A tyrosine on a loop stands out at this site on a bacterial YdhG-like domain-containing protein, amid strands and loops bearing aromatic, polar and charged side chains. The binder is a 69-residue miniprotein.

Target sequence: MIDEKVDQLLQELQITNPERYELVQAARNAIYSVVPNATERVMYGGFMFSGDAQFCGVFAYREHVSVEFGRGCDLPDPRGVLEGSGKLRRHIRLVSIADITGKFLEQYVDAAYRNSKLT

Starting binder: MIVNGYRVKEVVKAKDEDDAIDKAFDFVEEKGGYEVLEVKLPQFPGYFVLLAENEKTGEAYIFLVRENQ

Backbone model:
């Protein structure tokens, strides 16, 4: 299920920051490849993804895209790509499309999704 | 104070955009009733701005980061 505001935010981003738009689209595609039935909504200026519960978000900034995991502290980080100094939240910083595979985004999304189904 | 039509109770400075997001999540989780939007405000040119607004009360909070680091 996709919120209508998702299309609006994507259209705005395509105009204002085409490079981040392309990276956002690639990140979103990677997330949907792992969780095809995810629901998506705009929150905090970004794209938030849920199965039964929220499991990640995609945030476009001027010079990078972050994929944020609300309980990233609970995720194993065997590749050492998680960033963030908060209590719970961690993120993967993407600066190019190559980072999607190079930082193993799909593996972390899968782990976050599986973790979101545990109580 | 009033910022671009919003009744802003506090402006919170963050270290970077990821920190601003983290602070905004924590704020909403603690307070409840706020919706968060990324906005551009003429009063803060060159800043990444998150605006948390409570539609029932009209109160708002701003989480602010200078984009040029």
């Amino acid at each position: 299920m996709i919120d209508e505001k998702v299309d609006q935010l994507l259209q705005e981003l395509q105009i204002t920051n085409p490079e981040r738009y392309e990276l956002v689209q690639a990140a979103r595609n990677a997330i949907y490849s792992v969780v095809p039935n995810a629901t998506e909504r705009v929150m905090y200026g970004g794209f938030m993804f849920s199965g039964d519960a929220q499991f990640c978000g995609v945030f476009a900034y001027r010079e990078h895209v972050s994929v944020e995991f609300g309980r990233g502290c609970d995720l194993p980080d065997p590749r050492g790509v998680l960033e963030g100094s908060g209590k719970l939240r961690r993120h993967i910083r993407l600066v190019s499309i190559a980072d999607i595979t190079g930082k193993f985004l799909e593996q972390y999304v899968d782990a976050a999704y599986r973790n979101s189904k545990l109580t | 104070m009033i910022v671009n039509g919003y009744r802003v109770k506090e402006v919170v400075k963050a270290k970077d955009e990821d920190d601003a997001i983290d602070k905004a999540f924590d704020f909403v989780e603690e307070k409840g009733g706020y919706e968060v939007l990324e906005v551009k405000l003429p009063q803060f040119p060159g800043y990444f701005v998150l605006l948390a607004e409570n539609e029932k009360t009209g109160e708002a909070y701003i989480f602010l980061v200078r984009e040029n680091q």

Every structure and outcome here comes from computation, with nothing measured by experiment. Each design is made from, and compared with, the best one so far, called the parent.

## Design 1: E17→S

What happens when E17, in the binder's first helix, becomes serine? The modelled interaction gets weaker. Serine drops a negative charge and is less at home in a helix, but neither this design nor the starting binder is placed reliably on the target, so no contact explains the result.

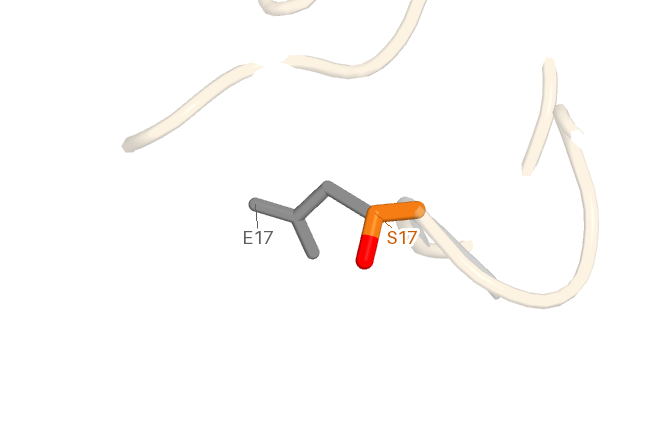
E17→S, with the parent laid onto the new pose and no target residue near enough to draw; close-ups show old side chains in gray, new ones in orange and target residues in blue. Each close-up shows one of several predicted models, with close polar atoms joined by dashes; the text counts only contacts that most of the models share.

## Design 2: E17→T and D18→L

How does the binder fare with E17→T and D18→L together? The pair is predicted to be deleterious. Neighboring acids on the first helix give way to a small polar residue and a hydrophobic one. With no dependable binding geometry, the loss cannot be traced to a contact.

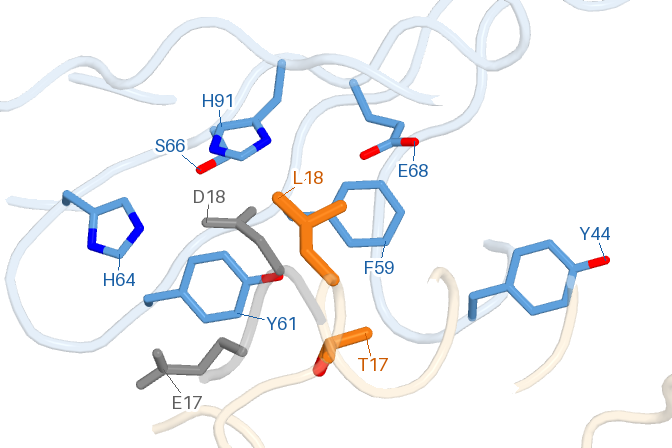
E17→T and D18→L, with target Y44, F59, Y61, H64, S66, E68 and H91.

## Design 3: E29→H

What does E29→H do, farther along the same helix? It weakens the modelled interaction. A flexible acid becomes a mostly neutral ring, but the binder's position is uncertain before and after, leaving the cause open.

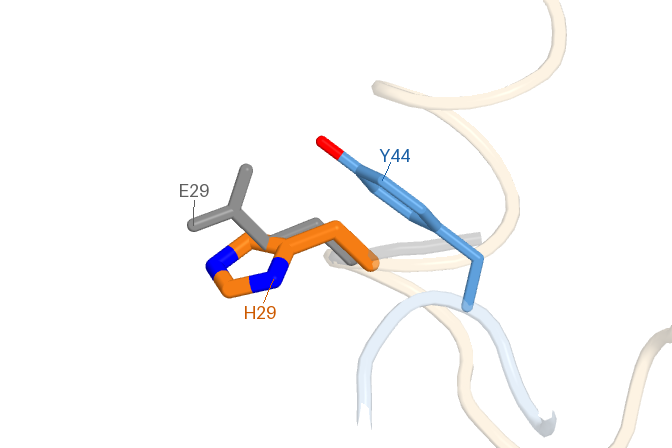
E29→H near target Y44, with the parent superimposed on the new pose.

## Design 4: D18→S and E38→S

What if serine replaces both the binder's helical D18 and E38 on its second strand? This is predicted to be deleterious. Removing these negative charges yields no well-defined complex, and their separate effects cannot be told apart.

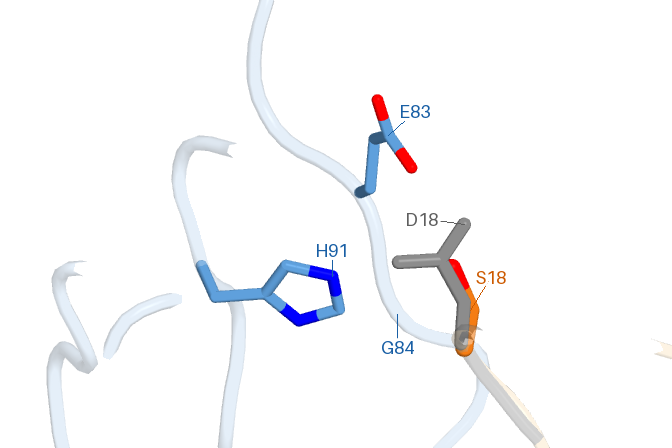
D18→S near target E83, G84 and H91, with the parent laid onto the new pose.

## Design 5: E29→D and E67→K

What comes of pairing E29→D in the helix with E67→K in a binder loop? The modelled interaction gets weaker. One change shortens an acid and the other reverses a charge, but there are no trustworthy contacts to interpret. The starting binder remains the parent.

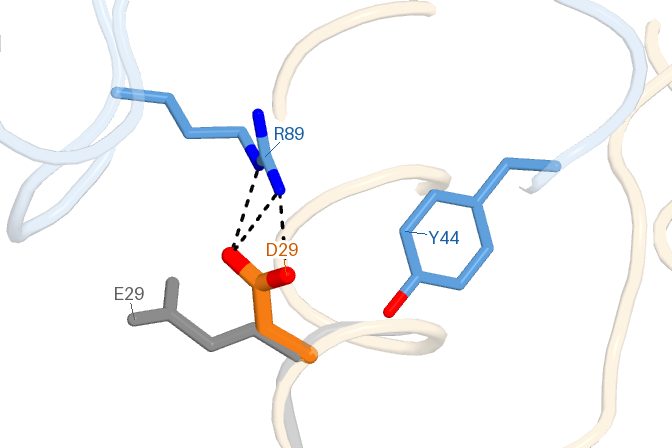
E29→D near target Y44 and R89, with the parent overlaid on the new pose.

## Design 6: E38→K

How does E38→K, a charge reversal on the second strand, play out? It is predicted to be beneficial, and this design becomes the parent. The binder now takes a defined position, with its K38 lying against target Y44. Lysine's long hydrocarbon stem can rest on an aromatic ring, so the gain may come from that packing, from removing an ill-suited acid, or from both.

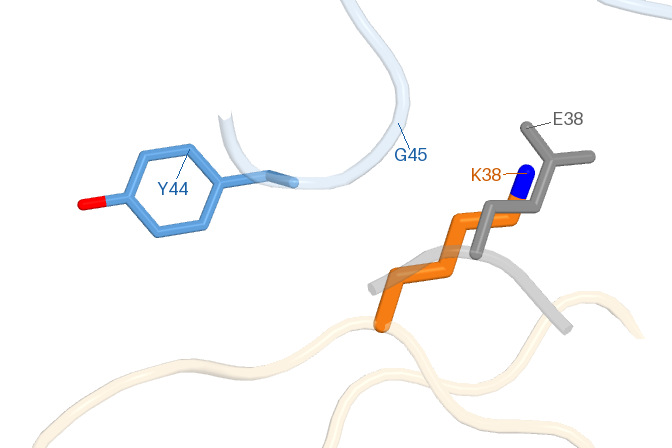
E38→K beside target Y44 and G45.

## Design 7: E17→W and D18→T

What follows from E17→W and D18→T in the new parent? The modelled interaction gets much weaker. In the parent, E17 rests against target Y61, while D18 hydrogen-bonds to target H64, S66 and H91, touches the H91 side chain and forms a salt bridge with R93. After the changes, the binder has no reliable placement. Threonine probably cannot sustain that polar network, though the bulky tryptophan may also contribute.

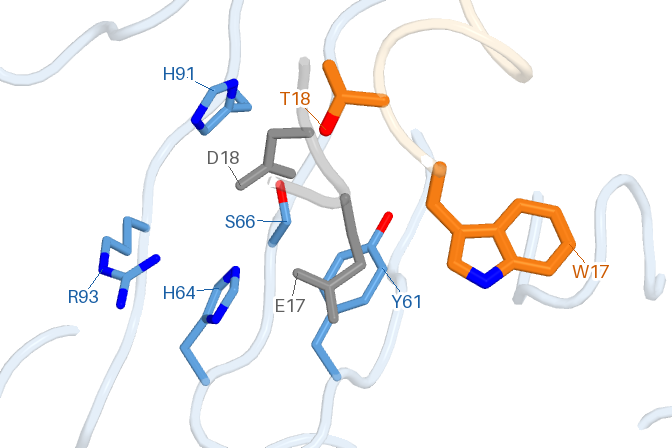
E17→W and D18→T, with target Y61, H64, S66, H91 and R93.

## Design 8: F48→W

What is the effect of F48→W on the binder's third strand? The change is predicted to be strongly deleterious. The parent's F48 sits against target Y61, and with tryptophan the complex becomes uncertain. Both side chains are aromatic, which suggests that size and shape matter here: the larger ring may not fit.

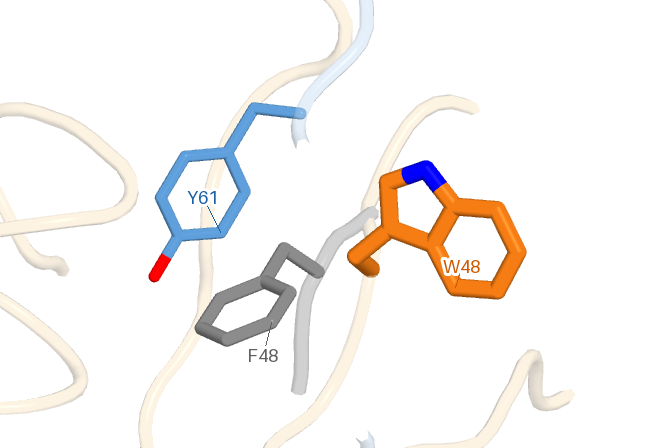
F48→W beside target Y61.

## Design 9: D18→N

And if the binder's D18 alone becomes asparagine? The result is a much weaker modelled interaction, with no settled pose. Asparagine has nearly the shape of aspartate, but it is neutral and swaps an acceptor oxygen for a donor group. The site formed by target H64, S66, H91 and R93 therefore seems to call for the carboxylate itself.

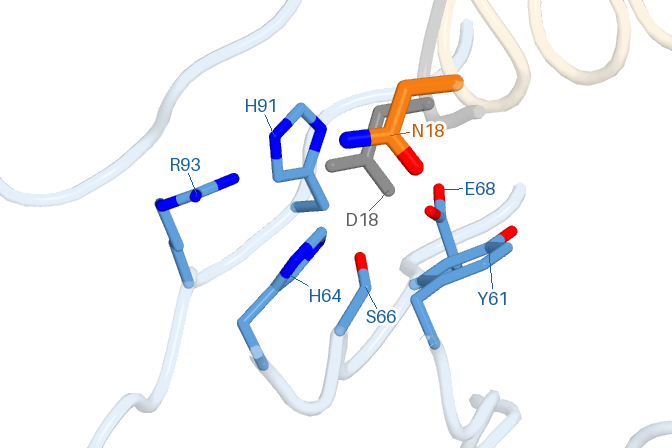
D18→N among target Y61, H64, S66, E68, H91 and R93.

## Design 10: D22→S and K38→M

How do D22→S in the helix and K38→M on the strand act together? The modelled interaction gets stronger, and both are carried forward. Binder D22 hydrogen-bonds to the backbone of target S85 and touches G86, but lies near the like charge of E68. S22 removes that likely repulsion and only grazes target R89. M38 meets target G45, whereas K38 meets Y44.

The whole binder also shifts. Its I21, A24 and F25 gain contacts with target Y61, Y44 and M48, respectively, while its D26 and E29 let go of target K87 and L88. This comparison alone cannot divide the credit between the changes.

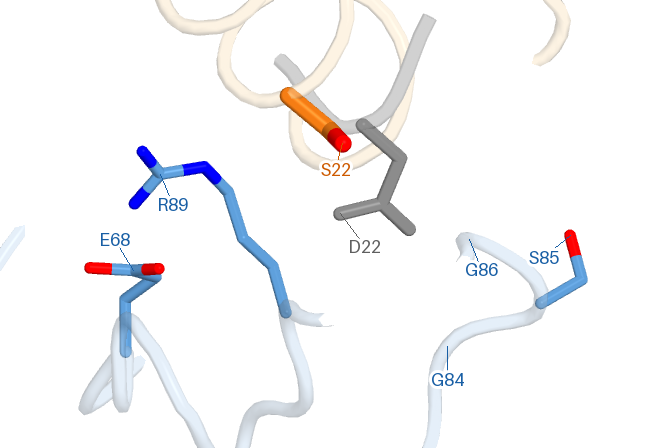
D22→S, with target E68, G84, S85, G86 and R89.

## Design 11: M38→K

What happens when M38→K restores the lysine while S22 stays? The change is predicted to be strongly deleterious. Binder M38's contact with target G45 goes, and the binder's position becomes unclear. Methionine thus appears important to the preceding gain, which D22→S does not deliver alone. Glycine leaves the target's backbone exposed, and an uncharged side chain may settle there more easily than one needing water around its tip.

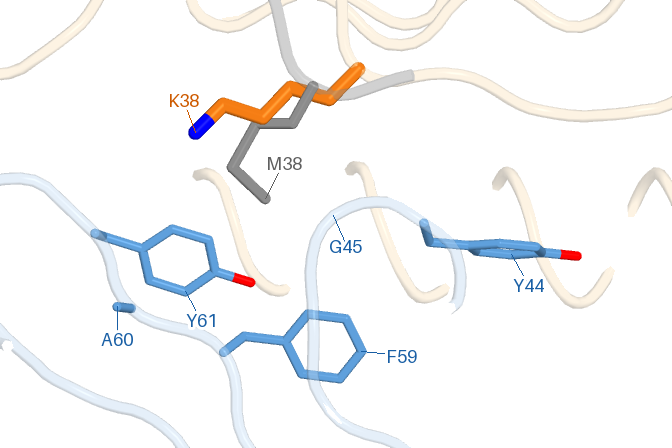
M38→K, with target Y44, G45, F59, A60 and Y61.

## Design 12: F25→Q

What does F25→Q, trading a ring for an amide on the helix, bring about? It strengthens the modelled interaction and gives the next parent. Binder F25 lies among target Y44, M48, F59 and R89. Q25 keeps the contacts with Y44 and R89 and adds a hydrogen bond to target E68. The backbone of binder S22 also bonds to R89, although binder A24 leaves Y44. Giving E68 a polar partner plausibly outweighs the lost hydrophobic packing.

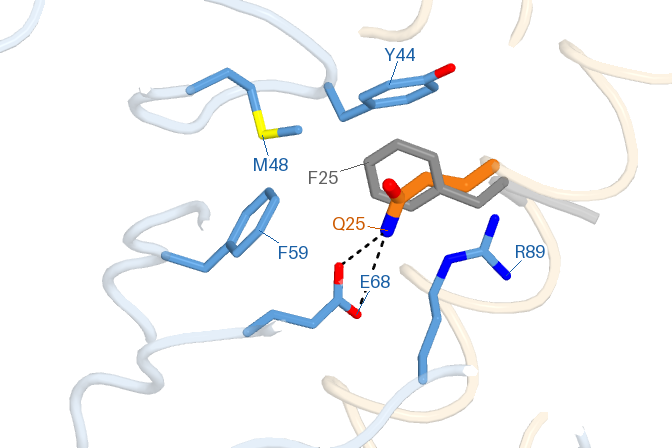
F25→Q among target Y44, M48, F59, E68 and R89.

## Design 13: M38→K alongside Q25

How does M38→K fare now that the binder carries Q25? The modelled interaction gets weaker, so M38 stays. Lysine only brushes target G45 and A60, where methionine sits against G45. Binder D18 loses its hydrogen bond to target H64, while binder A24 regains Y44. The pose survives this time, perhaps steadied by Q25, showing that the cost of a change depends on its surroundings.

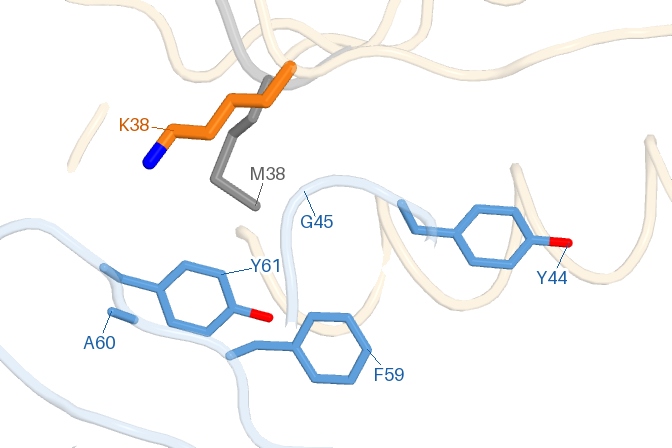
M38→K near target Y44, G45, F59, A60 and Y61.

## Design 14: D18→T and Q25→W

What about combining D18→T and Q25→W on the helix? Together they are predicted to be highly deleterious. The parent's D18 bonds to target H64, S66 and H91, and its Q25 to target E68, whereas the new design cannot be placed with confidence. Both polar anchors are replaced at once, so either change, or both, could be responsible.

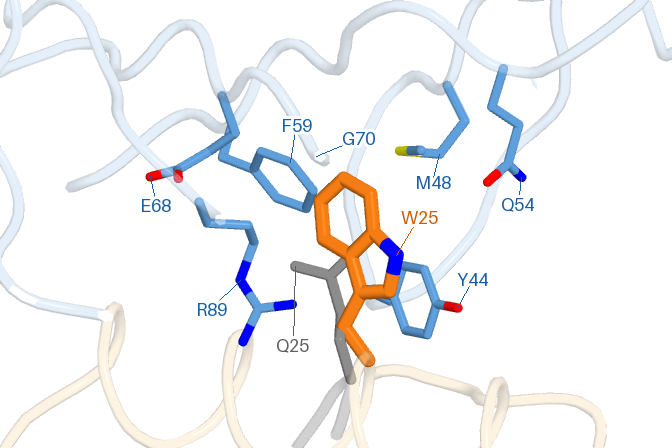
Q25→W, with target Y44, M48, Q54, F59, E68, G70 and R89.

## Design 15: I21→M

What difference does I21→M make in the middle of the helix? It is predicted to be beneficial and is kept. Binder I21 touches target F59 and Y61, and M21 reaches Y44 as well. An unbranched, flexible side chain probably fits better among these rings. Elsewhere, binder D16 and D18 gain salt bridges with target R93, and binder M38 picks up target Y61.

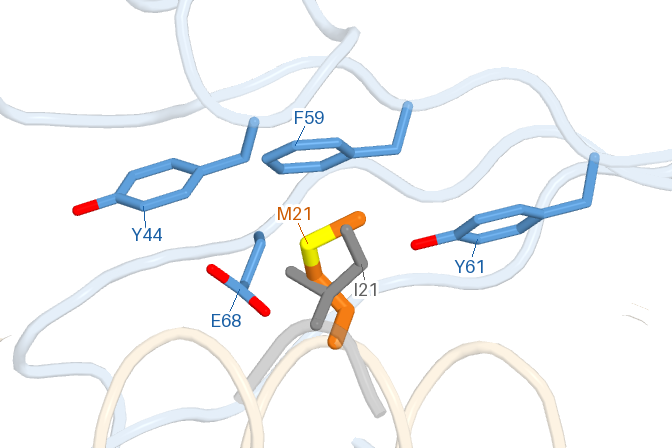
I21→M among target Y44, F59, Y61 and E68.

## Design 16: Q25→L

Where does Q25→L, from polar to hydrophobic, leave the binder? Its modelled interaction gets weaker, and the parent stands. Leucine still touches target Y44 and R89 but cannot hydrogen-bond to E68. Binder M21 also loses target Y44 and Y61, and binder S22 loses its backbone bond to R89. As with phenylalanine, packing alone seems to serve this position less well than packing with a hydrogen bond.

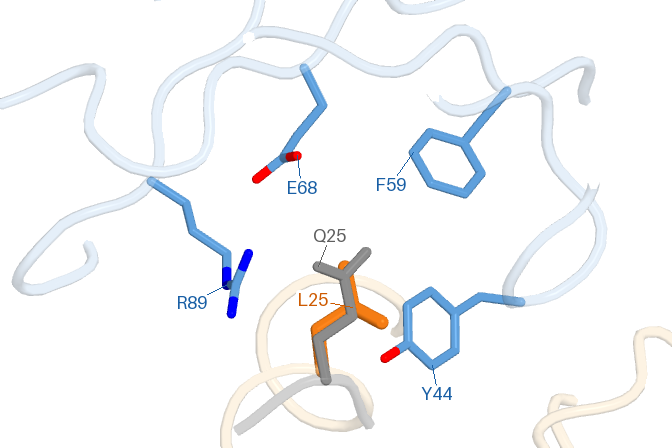
Q25→L beside target Y44, F59, E68 and R89.

## Design 17: D18→Y

What results when the binder's D18 becomes tyrosine? The modelled interaction gets much weaker, and the change is dropped. Y18 still leans on target H91, but the hydrogen bonds to H64, S66 and H91 and the salt bridge with R93 disappear. Binder D16, M21 and S22 lose their links to target R93, Y61 and R89, respectively. A new contact between binder E67 and target R62 apparently does little to offset this.

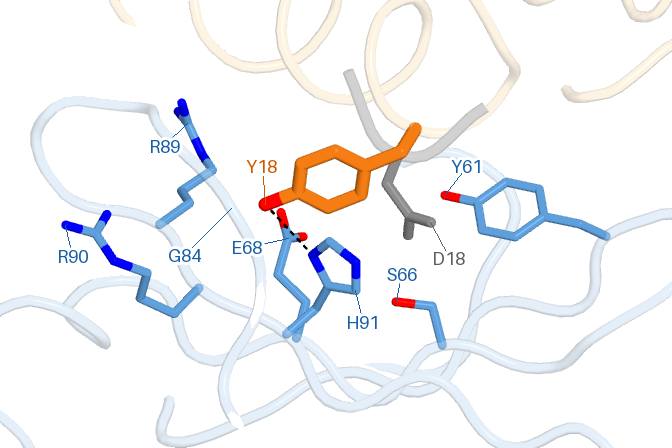
D18→Y, with target Y61, S66, E68, G84, R89, R90 and H91.

## The overall picture

Which design comes out on top? Design 15 does, with a modelled interaction far stronger than the starting binder's. It carries I21→M, D22→S, F25→Q and E38→M, and its interface is predicted with confidence.

Final binder: MIVNGYRVKEVVKAKDEDDAMSKAQDFVEEKGGYEVLMVKLPQFPGYFVLLAENEKTGEAYIFLVRENQ

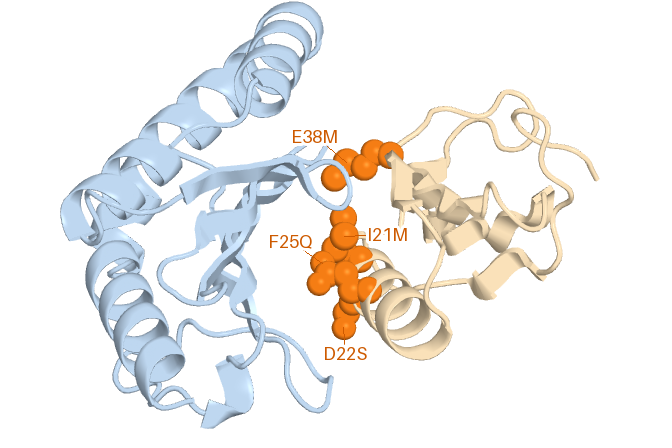
The final complex, with the target in pale blue, the binder in pale orange and side chains that differ from the start as orange spheres.

What does this target want from a binder? The predictions favor an aspartate at binder position 18, engaging target H64, S66, H91 and R93. They also favor flexible hydrophobic side chains by the target's aromatic rings: binder M21 against Y44, F59 and Y61, and binder M38 against G45 and Y61. Binder F48 adds packing on Y61. At position 25 they prefer glutamine, which both packs and bonds to target E68. Serine at 22 is supported only in company with M38.

Around this core, binder E17 touches target Y61, and binder V28 and V36 touch target Y44. Binder acids pair with target arginines, D16 with R93, D26 and E29 with R89, and E67 with R62, though no design isolates these bridges in the final pose.

The predictions argue against replacing binder D18, even with asparagine, against enlarging F48 to tryptophan, against glutamate or lysine in place of M38, and against a purely hydrophobic side chain at position 25.